A helical minibinder against a Clostridium zinc ribbon domain protein

A surface that mixes hydrocarbon with negative charge sets its partner a double problem: the nonpolar patches must be covered, while any polar group buried along the way needs a replacement for the water it loses. This zinc ribbon domain protein from Clostridium presented such a surface, with an acidic helix bearing leucine, isoleucine and phenylalanine side chains, followed by loops and short strands. The structures and binding outcomes described here were all computed, with no affinity measurements behind them.

Target sequence: MEELKSKIEELKNSLSKIENEEYKECFNSVTSILEIMNEKIEELAVNQETLEENIKFMDDDLSNIQDELFEELSIDELNDIEDEYTEITCVHCHKPVFMEQSTLTNNDEIPCPYCNKNLKDN

Starting binder sequence: SSEEERERAFIRRELRRFAETHEPILRLDLLNARRDGGEEAIERVRRGFRRAAFRHVQRLLAQ

The two are predicted to dock like this:
């Protein structure tokens, strides 16, 4: 990232030496595109770091949810709770699979936990 | 009673199977929730998973 940013600054300095105005304008446009691309790459790198941190904490959430499931059970109390969970029948093995509605919407491929084939095949 | 103990053992066993089977999907639910909505979304996933697990086991008991 810093190497690319440094190269772009070197390019901008070199452009001041170009005397042909049409060439200078063309290279200025290319430089602007490179700056935009570098900014997007930096955004993706930050987003990747955020995702990696979220994965680290996900294991704690997973353990807590699984522990609560096994320790105390009140079926009647849970029936009135609003949630976004949905049931999908796997077209390959015909077993019910449960997940958040947003997981279903946001992912093109979701492996069936029973047969490992894609739930979203059609 | 013995019947009550057997039913509770069945419920716990099937809840364990549900949790083990759905672990990869629960991981995906939690990843999306933390990325997009933080703690409120994670709490919603917790509630949904518990409700789905219990409804699944209730369905098995009705058979």
């Amino acid at each position: 990232m810093e190497e690319l940013k440094s190269k772009i600054e070197e390019l901008k300095n070199s452009l001041s030496k170009i005397e042909n105005e049409e060439y200078k304008e063309c290279f200025n446009s290319v430089t602007s595109i490179l700056e935009i691309m570098n900014e997007k790459i930096e955004e993706l790198a930050v987003n990747q770091e955020t995702l990696e941190e979220n994965i680290k904490f996900m294991d704690d959430d997973l353990s807590n949810i699984q522990d609560e499931l096994f320790e105390e059970l009140s079926i009647d109390e849970l029936n009135d709770i609003e949630d976004e969970y949905t049931e999908i029948t796997c077209v390959h093995c015909h077993k019910p699979v449960f997940m958040e509605q947003s997981t279903l919407t946001n992912n093109d491929e979701i492996p069936c936990p029973y047969c490992n084939k894609n739930l979203k095949d059609n | 009673s013995s019947e009550e103990e057997r039913e509770r053992a069945f419920i716990r066993r099937e809840l364990r199977r549900f949790a083990e089977t759905h672990e990869p999907i629960l991981r995906l639910d939690l990843l999306n929730a933390r990325r997009d909505g933080g703690e409120e979304a994670i709490e919603r996933v917790r509630r949904g998973f518990r409700r789905a697990a219990f409804r699944h086991v209730q369905r098995l008991l009705a058979q």

The binder had 63 residues and met the target with two helices. Each mutant was made from, and compared with, the best design so far, called the template. All mutations were in the binder.

Gln58Ser shortened a residue in the second helix that rested against Ile75 of the target. Per the model, binding moved neither up nor down, and the template was kept. Serine found no steady partner, and the binder's Arg50 lost its salt bridge to the target's Glu68. Neither contact seemed essential.

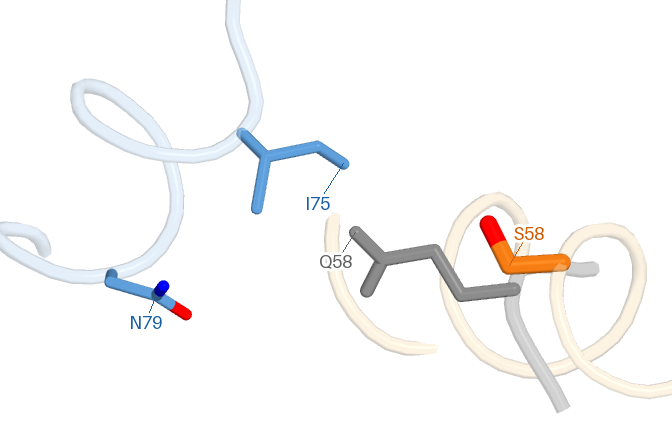
Gln58Ser near the target's Ile75 and Asn79, with the old side chain in gray, the new one in orange and target residues in blue. Dashes in these pictures mark polar contacts in a single prediction; the text counts only contacts that most of the models share.

Thr21Ile altered a first-helix residue lying against the target's Pro113 and Tyr114. On this prediction it made binding stronger, and the mutant became the template. Isoleucine kept both neighbors, while the binder's Arg51 gained a hydrogen bond to the backbone of target Ile81. Replacing a hydroxyl with hydrocarbon probably suited the nonpolar faces of the proline and tyrosine rings.

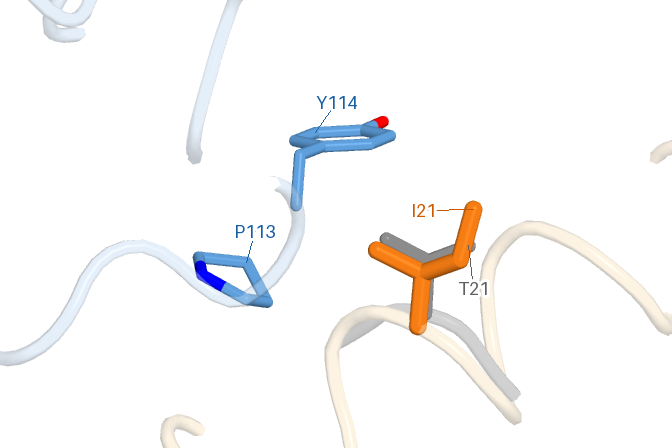
Thr21Ile beside the target's Pro113 and Tyr114.

Asp29Asn turned a first-helix carboxylate into an amide. The aspartate lay against the target's Met99 and Glu100 and formed hydrogen bonds with Tyr85, Thr103 and the Glu100 backbone. For the binder carrying asparagine, the modelled association was heavily disfavored, and the mutation was dropped. No reliable bound arrangement emerged. Since the two residues are nearly the same size, the likely cause was the loss of charge or the exchange of an accepting oxygen for a donating NH2 among the target's hydrogen bond donors.

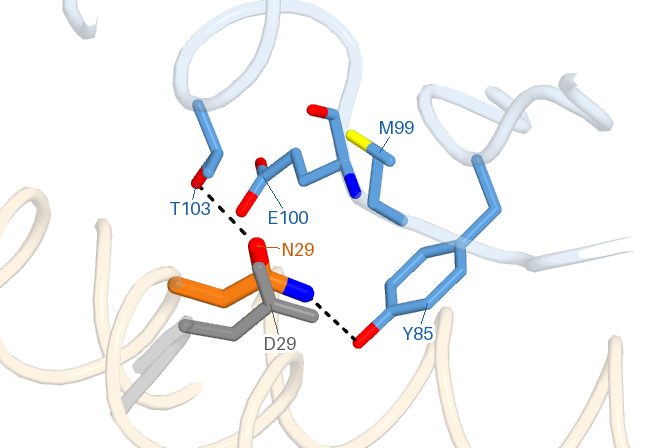
Asp29Asn among the target's Tyr85, Met99, Glu100 and Thr103.

Arg34Tyr, late in the first helix, replaced an arginine that touched the target's Asn54 and Phe57 and formed a salt bridge with Asp61. Were the binder to take it on, the predicted result would be an improvement in binding, so it entered the template. The ring lay against the target's Phe57, Met58 and Asp61, and tyrosine formed hydrogen bonds with Asp61 and the backbone of the other two. It apparently covered nonpolar surface while still serving the carboxylate. Farther along, the backbone of binder Ala19 gained a hydrogen bond to target Gln66.

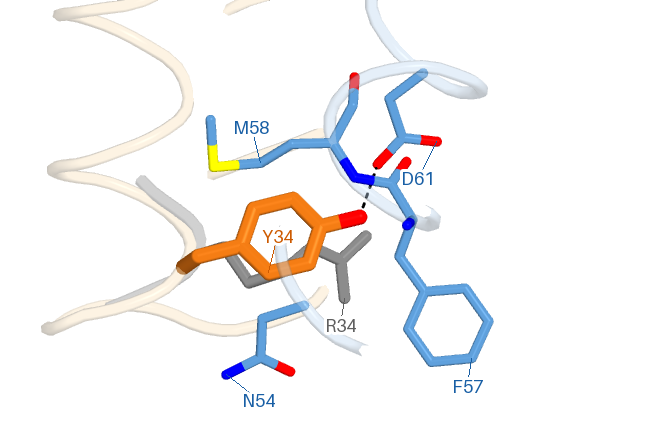
Arg34Tyr with the target's Asn54, Phe57, Met58 and Asp61.

Arg8Tyr changed a residue early in the first helix that had no lasting contact with the target. The variant probably bound as strongly as the template, by the model's estimate, and was not retained. Tyrosine likewise found no partner, suggesting that the position lay outside the working interface.

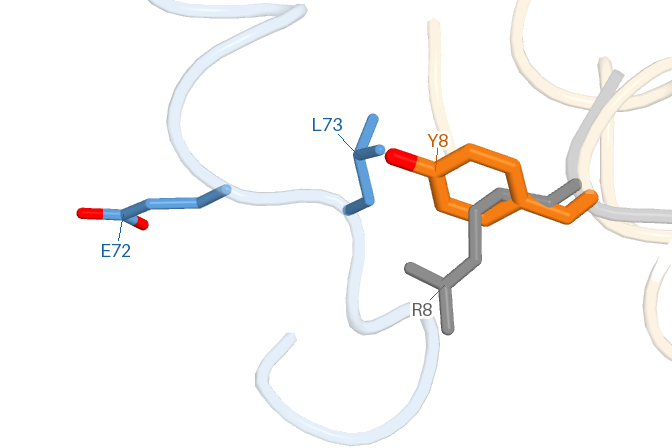
Arg8Tyr with the target's Glu72 and Leu73.

Arg46Leu removed a second-helix arginine that lay along the target's Ile65 and paired with Glu68. The variant's computed affinity decreased sharply, and the template stood. The mutant could not be placed on the target with confidence. Leucine could in principle have supplied hydrocarbon for Ile65, so the missing reach and positive charge beside an acidic helix were the likelier explanation.

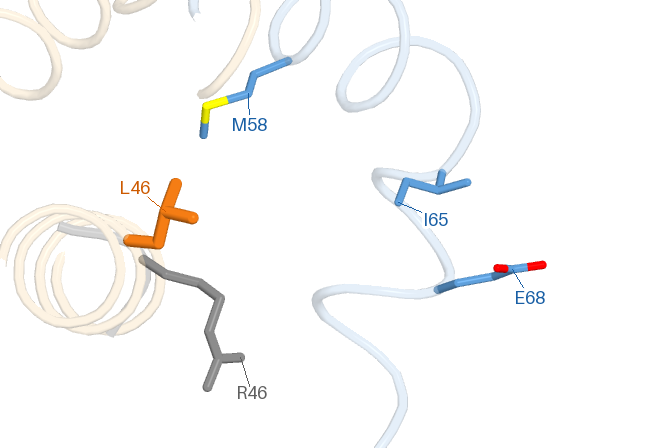
Arg46Leu near the target's Met58, Ile65 and Glu68.

Asp29Lys and Tyr34Leu were made together. The aspartate had been bonded to the target's Tyr85, Thr103 and Glu100 backbone, and the tyrosine had engaged Phe57, Met58 and Asp61. Per the model, binding moved steeply downward, and both mutations were discarded. No dependable complex was obtained. Charge reversal at position 29 was a plausible cause, given the asparagine result, but leucine also gave up the tyrosine's hydrogen bonds, and the two effects could not be separated.

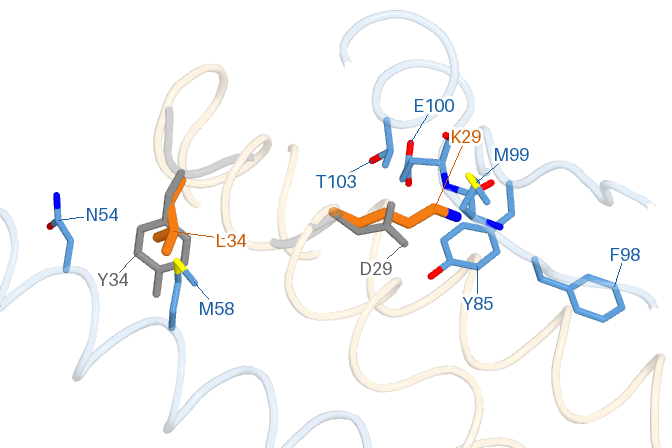
Asp29Lys and Tyr34Leu laid onto the template's pose, near the target's Asn54, Met58, Tyr85, Phe98, Met99, Glu100 and Thr103.

Arg12Lys exchanged one cation for another at a first-helix position resting on the target's Phe70. On this prediction it made binding no different, and arginine stayed. Lysine only grazed the ring, and the backbone of binder Val45 picked up a hydrogen bond to target Glu100. Close contact between position 12 and Phe70 appeared dispensable.

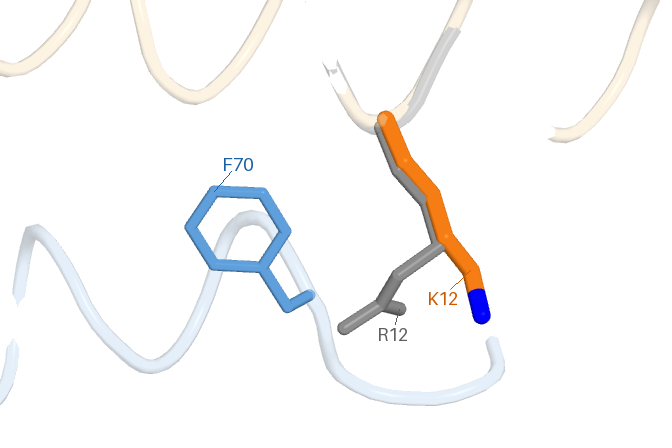
Arg12Lys beside the target's Phe70.

Glu23Phe put an aromatic ring in the first helix where glutamate had leaned on the target's Leu62. For this mutant, the predicted association was disfavored relative to the template, which was kept. Phenylalanine touched both Leu62 and Gln66 of the target, but the binder lost the hydrogen bond from Ala19 to Gln66, the salt bridge from Arg27 to Asp59 and the contact of Leu15 with Phe70. The bulky ring may have disturbed the seating of the helix, at a cost that new contacts elsewhere did not repay.

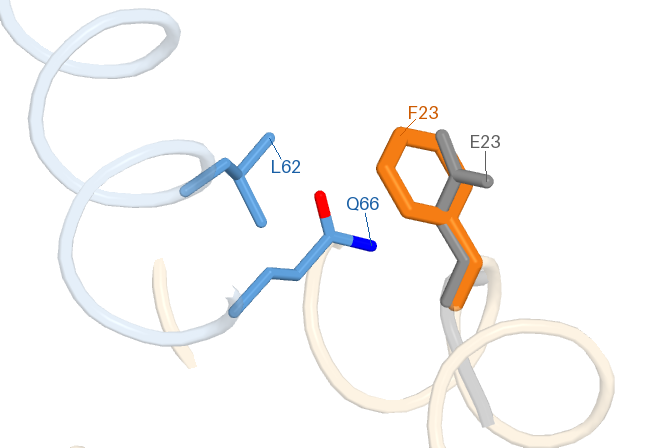
Glu23Phe against the target's Leu62 and Gln66.

Arg17Ala trimmed a first-helix side chain with no persistent target partner. Were the binder to adopt it, no change in binding would be expected, and the template remained as it was. Alanine made no steady contact either. Losing a positive charge evidently mattered little where that charge was not paired with the target.

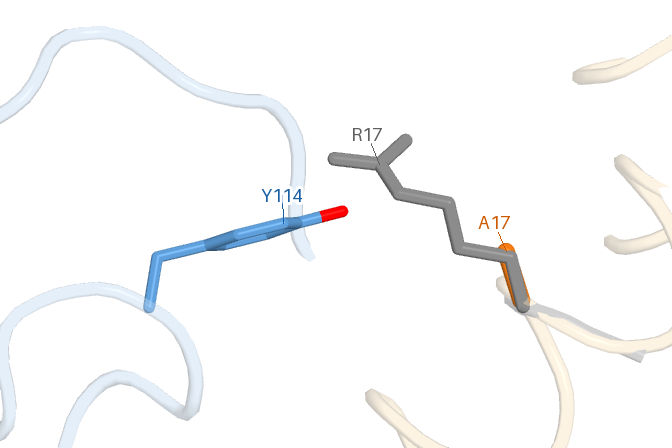
Arg17Ala near the target's Tyr114.

Ile25Trp enlarged a first-helix residue nestled among the target's Val97, Met99 and Pro113. According to the model, the variant probably bound far less strongly, and it was set aside. Its position on the target became uncertain. Both residues are hydrophobic, so shape was the likely difficulty: a recess that accommodated isoleucine may have had no room for an indole.

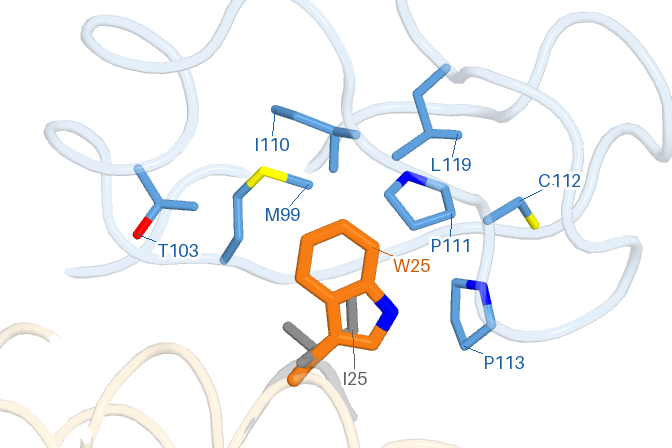
Ile25Trp among the target's Met99, Thr103, Ile110, Pro111, Cys112, Pro113 and Leu119.

Phe49Tyr added a hydroxyl to a second-helix ring that contacted the target's Ile65, Leu69 and Tyr85. The variant's predicted affinity increased, and it became the template. Tyrosine preserved those contacts and formed a hydrogen bond with the target's Gln66, which the binder's Leu26 now touched as well. A few contacts elsewhere lapsed, including the bond from binder Tyr34 to the backbone of target Met58. The gain probably came from reaching a polar partner without sacrificing the ring's nonpolar fit.

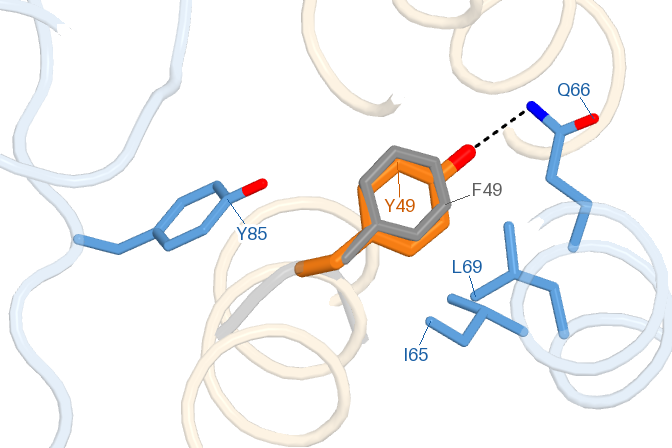
Phe49Tyr with the target's Ile65, Gln66, Leu69 and Tyr85.

Leu30Phe altered a first-helix residue seated among the target's Met58, Asp61, Leu62 and Ile65. Per the model, binding moved downward, and leucine was retained. Phenylalanine had the same neighbors, but the binder's Leu26 lost touch with the target's Ile65 and Gln66, and the hydrogen bond from Tyr49 to Gln66 disappeared. The larger ring seemed to prop the surfaces apart, and a new salt bridge between binder Arg46 and target Asp61 did not compensate.

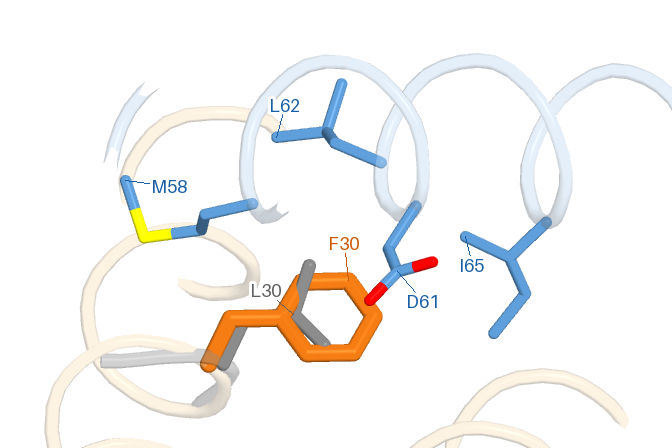
Leu30Phe among the target's Met58, Asp61, Leu62 and Ile65.

Arg51Lys and Phe54Trp were introduced together in the second helix. The arginine had touched the target's Leu78, bonded to the Ile81 backbone and paired with Asp83, while the phenylalanine had rested on Leu69. For the binder carrying both, the computed association was favored over the template, and both were carried forward. Lysine gave up the salt bridge but kept the other interactions and lay against Ile81. Tryptophan formed a hydrogen bond with the Leu69 backbone and contacted Glu72 and Leu73, and the binder's Arg46 gained a salt bridge to target Asp61. An indole, with its broad face and NH donor, plausibly suited the place where the target's helix gave way to a loop, but neither mutation was tried alone, so neither could be assigned the gain.

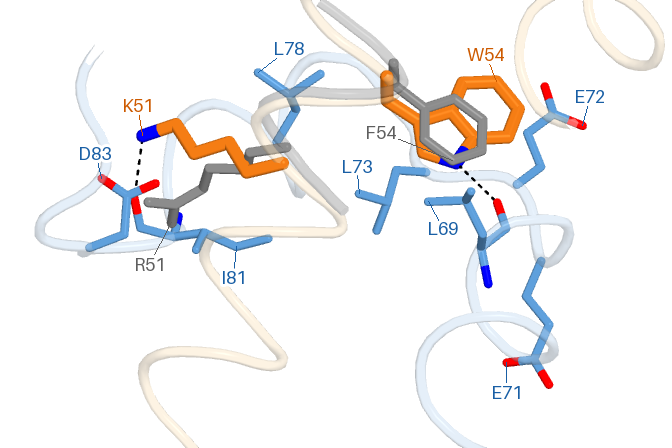
Arg51Lys and Phe54Trp with the target's Leu69, Glu71, Glu72, Leu73, Leu78, Ile81 and Asp83.

Leu31Lys placed a charge in the first helix where leucine had touched the target's Met58. Were the binder to take it on, predicted binding would be unchanged, and it was not adopted. Lysine merely brushed the methionine, which suggested a peripheral contact of little value.

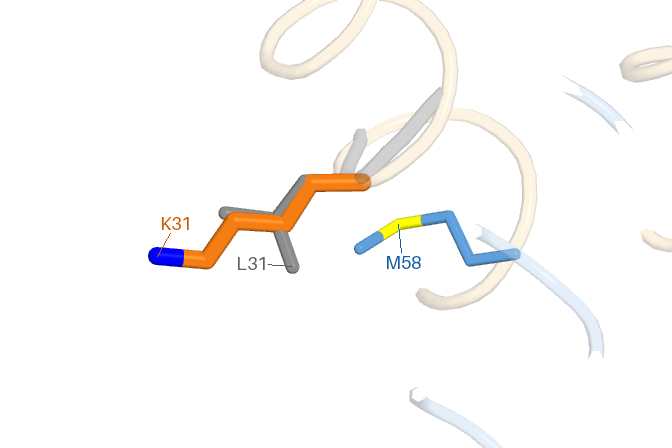
Leu31Lys beside the target's Met58.

Glu23Ile offered a branched aliphatic side chain in place of the glutamate on the target's Leu62. In the model, the variant probably bound about as strongly as the template, and glutamate stayed. Isoleucine made only glancing contact with Leu62 and Gln66. The negative charge thus seemed unnecessary, in keeping with bulk or shape having been the trouble with phenylalanine, although that mutant had an earlier template.

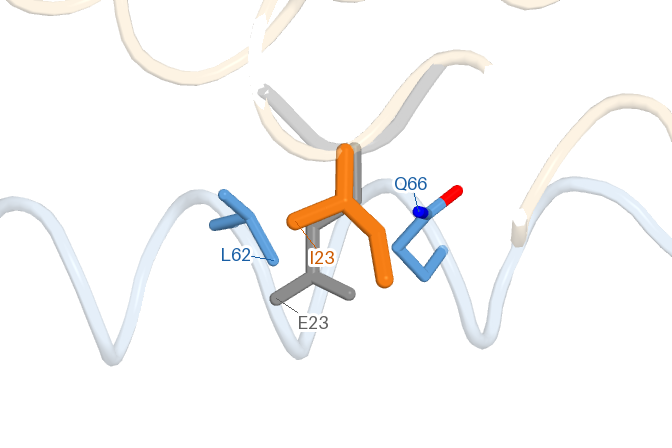
Glu23Ile near the target's Leu62 and Gln66.

Arg50Trp replaced a second-helix arginine that lay against the target's Glu71 and Leu73 and formed a hydrogen bond with the Glu71 backbone. The variant's modelled affinity decreased greatly, and the template was kept. Tryptophan contacted the target's Glu68, Leu69, Leu73 and Leu78, but the bond to Glu71 was gone, as were those from binder Trp54 to the Leu69 backbone and from binder Arg46 to Asp61. The indole probably crowded its neighbors while depriving an acidic region of a flexible cation.

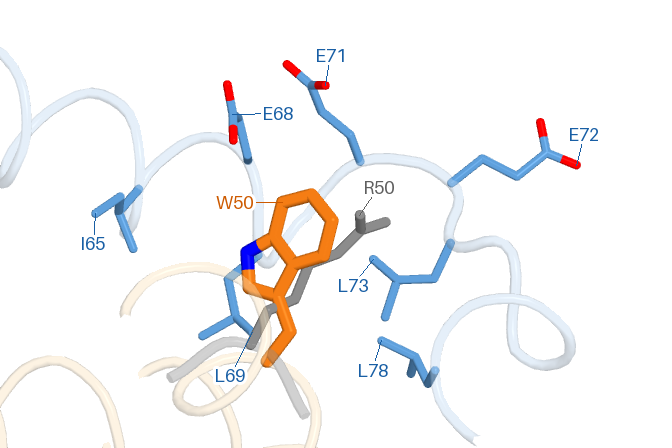
Arg50Trp among the target's Ile65, Glu68, Leu69, Glu71, Glu72, Leu73 and Leu78.

Arg47Val shortened a second-helix residue that touched the target's Ile81. Per the model, binding moved neither up nor down, and the template stood. Valine kept the contact while nearby binder side chains traded some partners. The arginine had apparently served mainly as nonpolar surface, which valine could also provide.

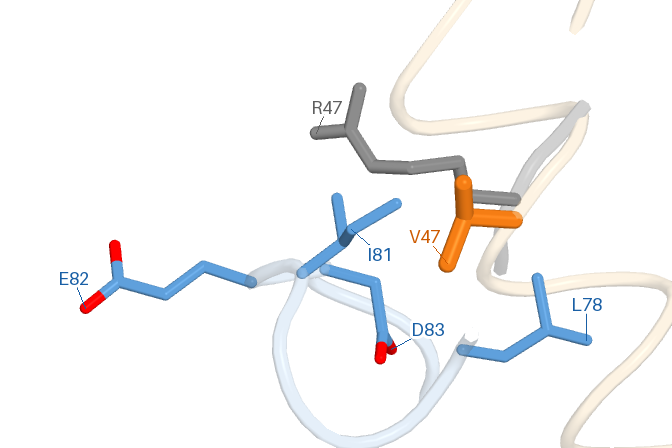
Arg47Val with the target's Leu78, Ile81, Glu82 and Asp83.

The best design carried Thr21Ile, Arg34Tyr, Phe49Tyr, Arg51Lys and Phe54Trp. It was predicted to bind far better than the starting binder, with a confidently modelled interface.

Final binder sequence: SSEEERERAFIRRELRRFAEIHEPILRLDLLNAYRDGGEEAIERVRRGYRKAAWRHVQRLLAQ

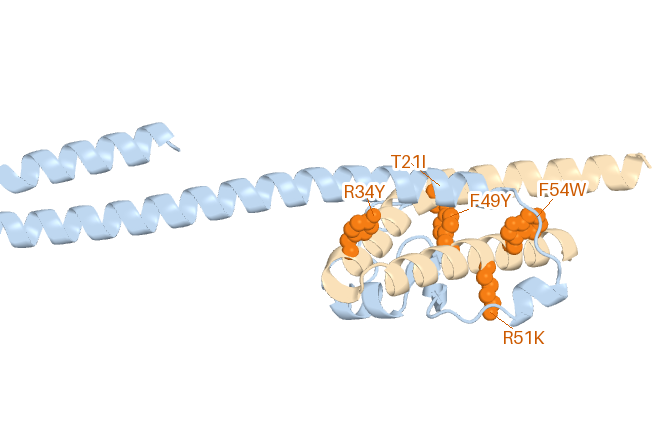
The final complex, with the target in pale blue, the binder in pale orange and the side chains that differ from the start as orange spheres.

The predictions favored a binder that fitted this target's nonpolar patches closely and answered the polar groups beside them. Aliphatic side chains suited binder positions 21, 25 and 30: isoleucine on the target's Pro113 and Tyr114, isoleucine against Val97, Met99 and Pro113, and leucine among Met58, Leu62 and Ile65. Aromatic residues were favored where they could also form hydrogen bonds, as the binder's Tyr34 did with target Asp61 and Tyr49 with Gln66. Trp54, bonded to the backbone of target Leu69, was supported only in combination with Lys51.

Among charged residues, the predictions favored the binder's Asp29 for the target's Tyr85, Thr103 and Glu100 backbone, Arg46 for Asp61 and Glu68, and Arg50 for the Glu71 loop. Binder positions 8, 12, 17, 31, 47 and 58 tolerated the substitutions tried, and position 23 accepted isoleucine. The changes to avoid, on these predictions, were neutralizing Asp29, exchanging Arg46 or Arg50 for a hydrophobic residue, and putting large rings at positions 23, 25 or 30, where the space appeared better suited to the side chains already present.